Q: The target is a MazF family transcriptional regulator from Polyporales, possibly just one domain of it: MSAPLALNHDENVYLTVTITSSSPFAVNPAALVVHPSLTHLGMVGQLRDVQLLSVPRESWPRLQGEVLSALNALDGVRRVDVQDPPRMRAKRGGDEL

The starting binder is a nanobody, numbered sequentially along its chain: EVQLVESGGGLVQPGGSLRLSCVGSGRISDLFGMGWYRQAPGQEPEFLARILNNGFTFYADSVKGRFTISRDLAKSTVYLQMDYLKPEDTAVYYCNALRSDSAEEAWGQGTQVTVSS

Where does it sit?

A: It lies against a target loop containing Val34, His35 and Pro36, and a helical stretch that includes Arg62, Glu66, Ser69, Ala70 and Ala73. All structures and outcomes here are computed predictions, not observations.

Q: Trial 1 makes Phe58Asn in the binder's CDR2. What happens?

A: It ranks far lower than the starting design, which remains the reference, meaning the best design so far and the basis for the next trial. Phe58 rests against target Glu66, Ser69 and Ala70, whereas the asparagine variant has no reliable placement. A small amide probably cannot cover that helix surface.

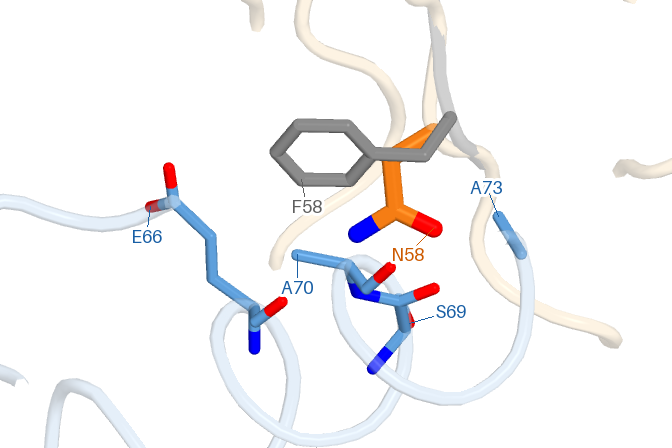
Phe58Asn overlaid on the earlier pose, with the old side chain gray, the new one orange, and target Glu66, Ser69, Ala70 and Ala73 blue. Only one of the repeated predictions is pictured each time, with dashes for its possible hydrogen bonds; the text follows the consensus of the predictions, so the two can differ.

Q: What about Phe32Trp, in CDR1?

A: This is predicted to boost binding and becomes the reference. Tryptophan keeps phenylalanine's contacts with target Val34, His35 and Pro36, reaches Val33, and hydrogen-bonds to the Val34 backbone. Its broader ring and NH donor seem to outweigh the loss of a backbone hydrogen bond between binder Tyr59 and target Ser69.

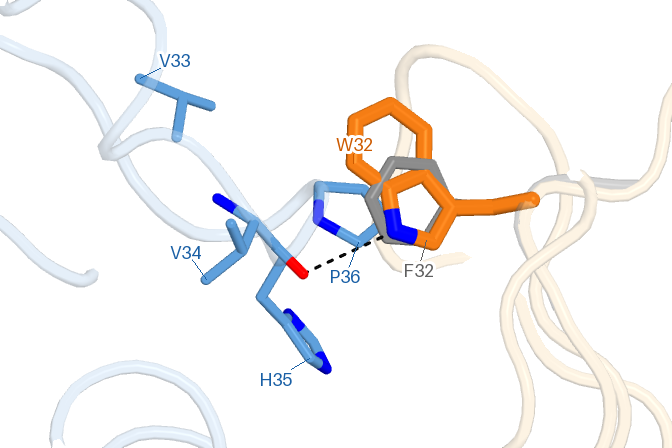
Phe32Trp beside target Val33, Val34, His35 and Pro36.

Q: How does Arg50Asn, in CDR2, compare?

A: It ranks far lower and is dropped. Arg50 lies against target Glu66 and forms a salt bridge with it, while the variant finds no dependable binding position. Asparagine likely lacks both the reach and the charge for that pairing.

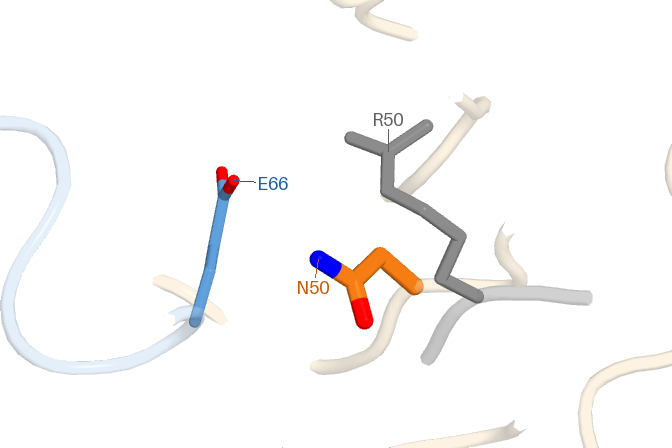
Arg50Asn beside target Glu66.

Q: And Ser102Ile, in CDR3?

A: The design ranks higher, so Ile102 joins Trp32 in the reference. Serine only grazes target Pro36, but isoleucine settles against Pro36, Ser37 and Leu63. The added nonpolar contact plausibly helps, although binder Ala103 loses its contact with target Ser37.

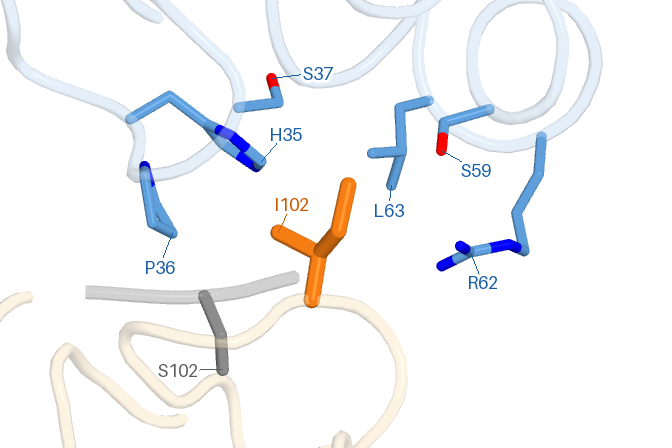
Ser102Ile near target Pro36, Ser37 and Leu63, with the old binder overlaid on the new pose.

Q: Trial 5 makes Phe58Gln. How does it fare?

A: Predicted binding is greatly diminished, and Phe58 stays. The ring's fit against target Glu66, Ser69 and Ala70 gives way to an uncertain complex. Glutamine is longer than asparagine, but apparently no better at replacing a flat aromatic face.

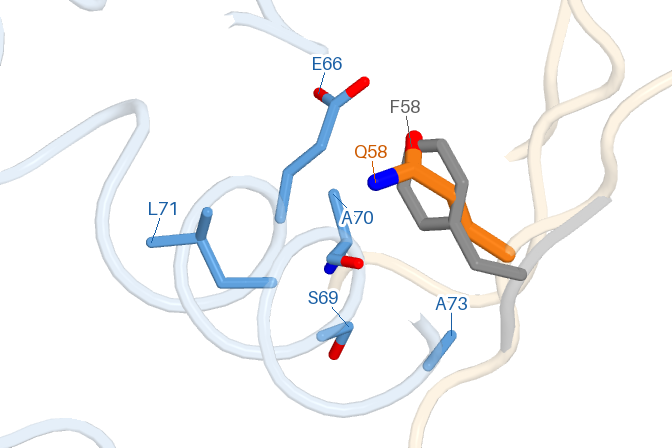
Phe58Gln overlaid on the earlier pose, near target Glu66, Ser69 and Ala70.

Q: What does Ile102Phe do?

A: It ranks far lower and is set aside. Isoleucine fits against target Pro36, Ser37 and Leu63, but with phenylalanine the binder cannot be placed reliably. A rigid ring may be too bulky for this spot between loop and helix.

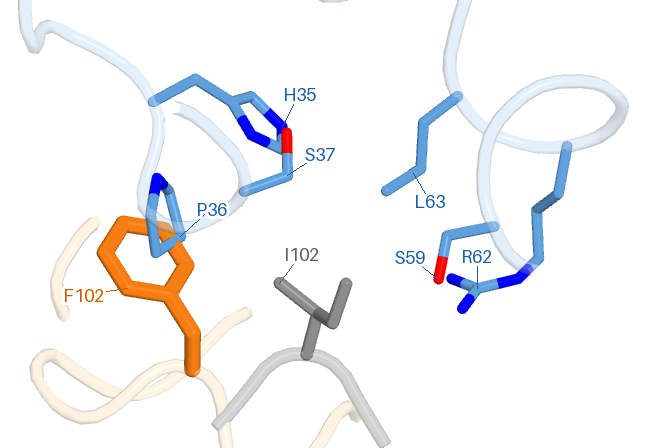
Ile102Phe overlaid on the earlier pose, near target Pro36, Ser37 and Leu63.

Q: And Ile102Thr?

A: This ranks lower, so isoleucine remains. Threonine keeps no lasting hold on target Pro36, Ser37 or Leu63, though binder Ala103 picks up contact with Pro36. It branches like isoleucine but is shorter and more polar, which may leave the patch poorly covered.

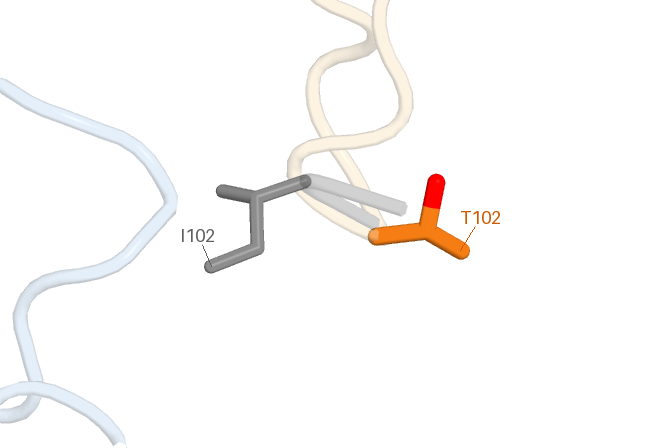
Ile102Thr with the old binder overlaid on the new pose and no target residue near enough to draw.

Q: Trial 8 is Phe58Tyr. What is the result?

A: It is predicted to boost binding, and the reference now carries Trp32, Tyr58 and Ile102. Tyrosine preserves the ring's contacts with target Glu66, Ser69 and Ala70 and adds a hydrogen bond to Glu66. The gain probably comes from its hydroxyl, a good partner for a carboxylate.

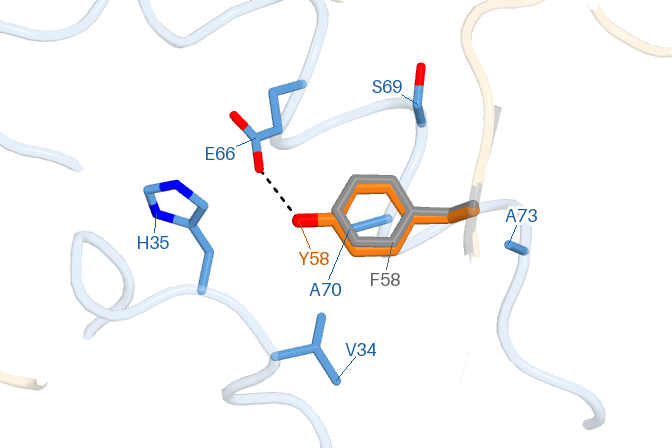
Phe58Tyr beside target Glu66, Ser69 and Ala70.

Q: How about Leu52Asn, in CDR2?

A: The variant ranks far lower and is discarded. Leucine only brushes target Val34, and asparagine makes no stable contact. The binder also shifts: its Phe56 loses target Ala73, and its Leu98 loses target His35 and Pro36. Leu52 may therefore help position the surrounding interface.

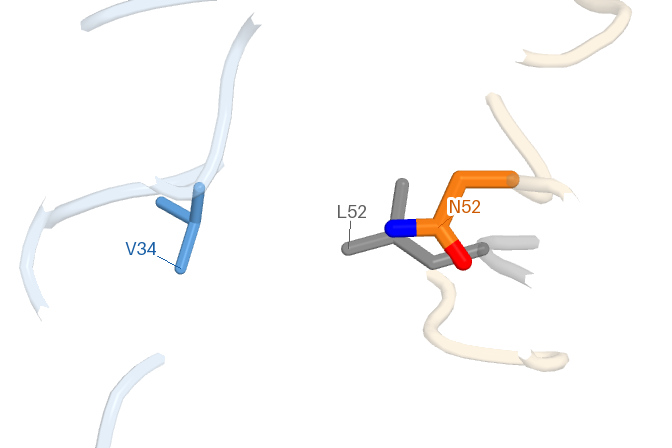
Leu52Asn beside target Val34.

Q: What follows from Tyr59Ile, also in CDR2?

A: Predicted binding diminishes, so Tyr59 is kept. Either side chain makes only marginal contact with target Ser69, and binder Phe56 even gains contact with target Val34. The contacts do not explain this result.

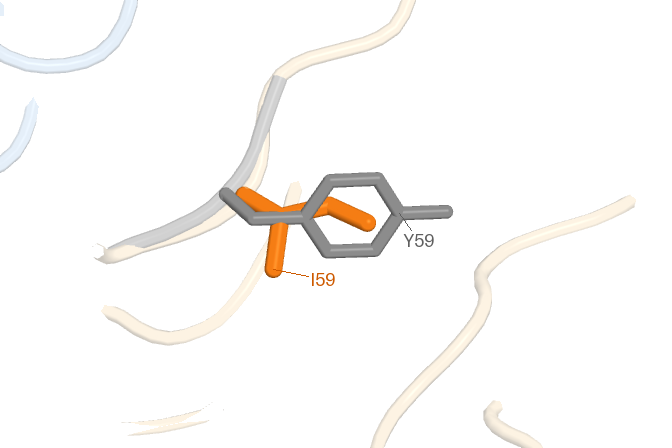
Tyr59Ile, with no target residue near enough to draw.

Q: And Tyr58Arg?

A: It ranks far below the reference, which stands. Tyrosine covers target Glu66, Ser69 and Ala70 and hydrogen-bonds to Glu66, while arginine yields no trustworthy arrangement. Arginine could in principle pair with glutamate, but this position appears to need the ring.

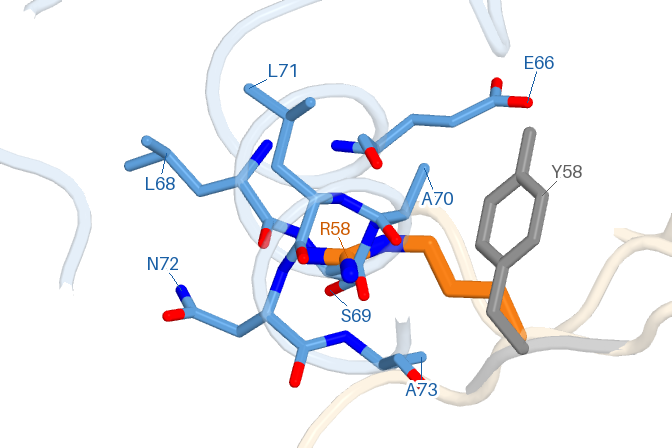
Tyr58Arg overlaid on the earlier pose, near target Glu66, Ser69 and Ala70.

Q: Trial 12 makes Ser100Asn in CDR3. Where does it rank?

A: About level with the reference, which keeps Ser100. Both residues merely skim target Pro36, so exchanging one small polar side chain for another seems to matter little here.

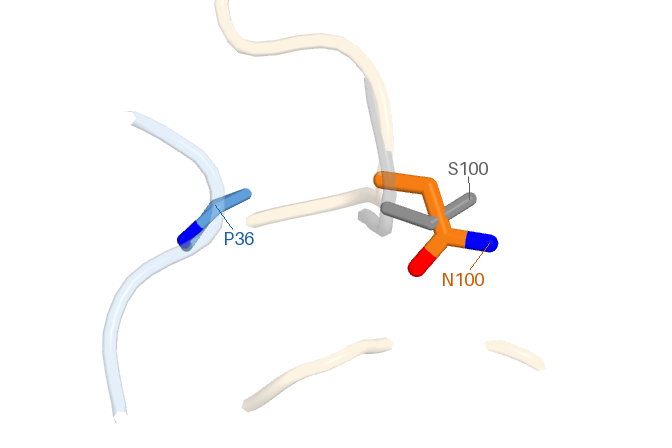
Ser100Asn beside target Pro36.

Q: What about Ile102Lys?

A: Predicted binding is essentially unchanged, and Ile102 stays. In the current reference, isoleucine contacts target Pro36 and Ser37. Lysine has no persistent contact, but binder Ala103 takes up both of those residues. That may compensate more fully than in the threonine variant, where Ala103 gains only Pro36.

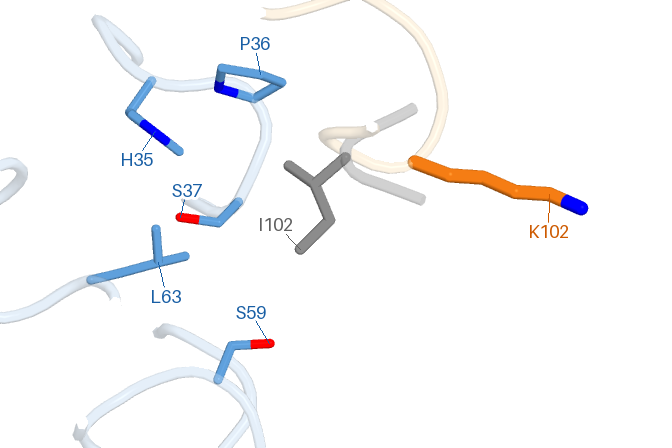
Ile102Lys near target Pro36, Ser37 and Leu63.

Q: How does Trp32Tyr do?

A: It ranks far lower and is not kept. Tryptophan spans target Val33 through Pro36 and bonds to the Val34 backbone, whereas tyrosine leaves the binder's position unresolved. Tyrosine is also an aromatic donor, but its smaller ring and differently placed donor probably fit this loop poorly.

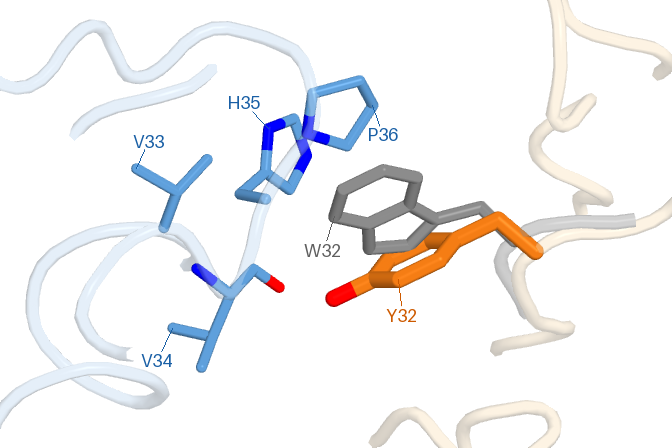
Trp32Tyr overlaid on the earlier pose, beside target Val33 through Pro36.

Q: And Trp32Phe, which restores the starting residue?

A: The substitution is predicted to diminish binding sharply, so Trp32 remains. The binder shifts, and phenylalanine holds none of tryptophan's contacts with target Val33 through Pro36. Losing the backbone hydrogen bond may contribute, but the contacts do not explain why phenylalanine sits on this loop in the starting design and not here.

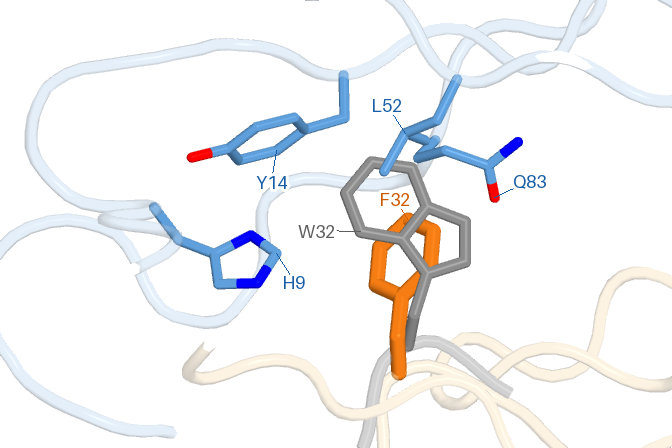
Trp32Phe with the old binder overlaid on the new pose, near the target's His9, Tyr14, Leu52 and Gln83.

Q: Trial 16 is Leu52Arg in the binder. What happens?

A: It ranks far lower, leaving the reference as it is. Leucine's light touch on target Val34 gives way to a complex with no well-defined arrangement. A long, charged side chain may be hard to accommodate beside that nonpolar residue.

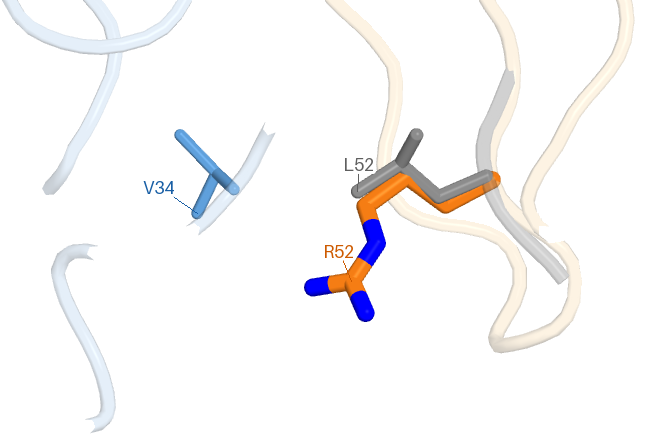
Leu52Arg overlaid on the earlier pose, beside target Val34.

Q: What does Leu98Phe do in CDR3?

A: It greatly diminishes predicted binding and is dropped. Leu98 nestles against target His35 and Pro36, but the variant has no convincing fit. The larger, flatter side chain may crowd the loop.

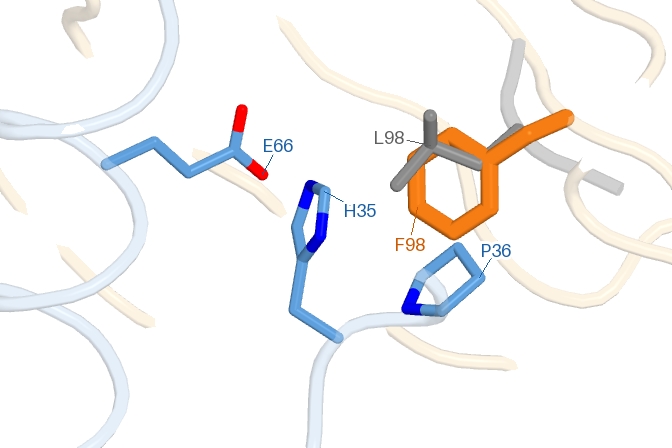
Leu98Phe overlaid on the earlier pose, near target His35, Pro36 and Glu66.

Q: And Leu52Phe?

A: This ranks far lower, so leucine stays. With leucine there is slight contact with target Val34, and with phenylalanine no reliable binding position. Since polar, charged and aromatic replacements all fare badly, leucine's size and shape probably matter alongside its nonpolar character.

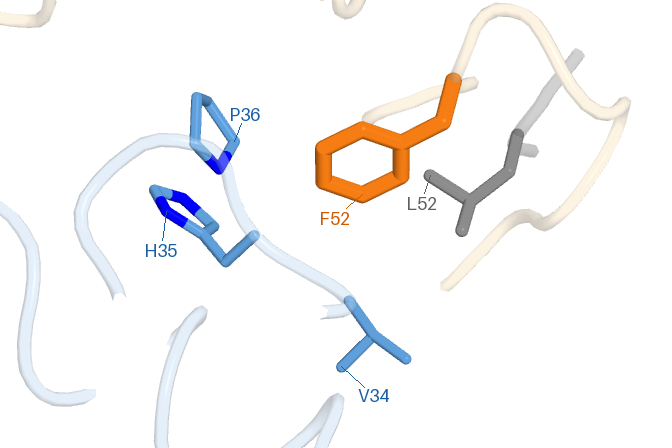
Leu52Phe near target Val34, His35 and Pro36.

Q: How does Trp32Ser compare?

A: It ranks far below the reference and is set aside. The binder can no longer be placed with any certainty, presumably because serine is too small to reproduce tryptophan's coverage of target Val33 through Pro36 or reach the Val34 backbone.

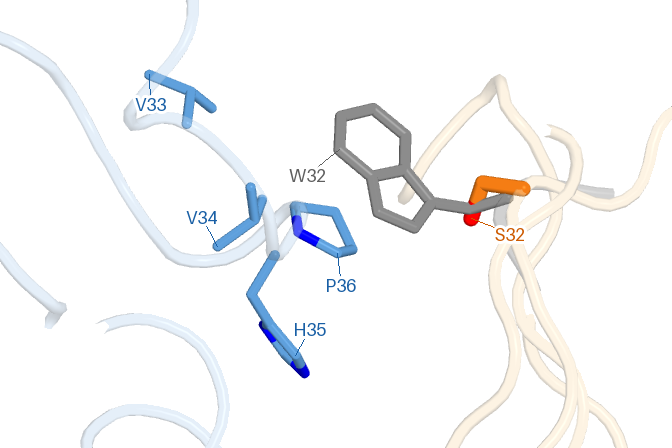
Trp32Ser overlaid on the earlier pose, beside target Val33 through Pro36.

Q: Which design is best overall?

A: The one combining Phe32Trp, Phe58Tyr and Ser102Ile. It ranks far higher than the start, and its interface is predicted with confidence.

Its sequence is: EVQLVESGGGLVQPGGSLRLSCVGSGRISDLWGMGWYRQAPGQEPEFLARILNNGFTYYADSVKGRFTISRDLAKSTVYLQMDYLKPEDTAVYYCNALRSDIAEEAWGQGTQVTVSS

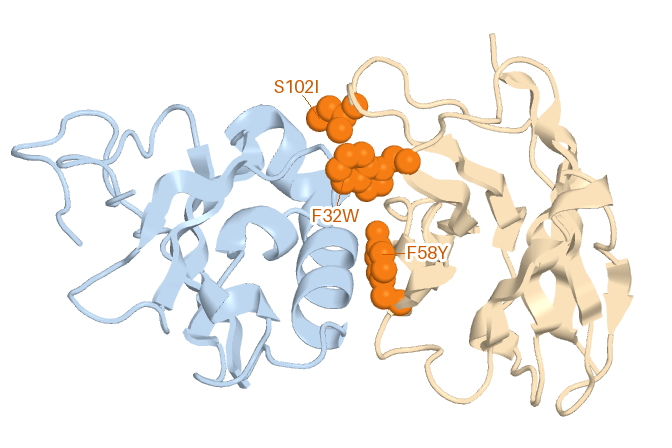
The final complex, with the target pale blue, the binder pale orange, and the substituted side chains Trp32, Tyr58 and Ile102 as orange spheres.

Q: What does this target want from a binder?

A: The predictions favor closely fitted side chains on both the loop and the helix. On the target's Val33 to Ser37 loop, they favor tryptophan at binder position 32, with its broad ring and backbone hydrogen bond, and leucine at 98. Isoleucine suits 102, although lysine ranks about the same.

On the helix, they favor an aromatic ring at binder position 58, preferably tyrosine, and arginine at 50, both engaging target Glu66. Other binder contacts persist but are untested by substitution: framework Tyr37 hydrogen-bonds to target Glu66, framework Phe47 lies against Glu66 and Ser69, Phe56 covers target Ala73 and Leu74, and Glu105 forms a salt bridge with target Arg62.

Within the binder, the predictions argue against smaller side chains at 32, amides or arginine at 58, asparagine at 50, phenylalanine at 98 or 102, and small polar residues at 102. They also favor keeping Leu52 and Tyr59, since a residue with little target contact is not necessarily free to change.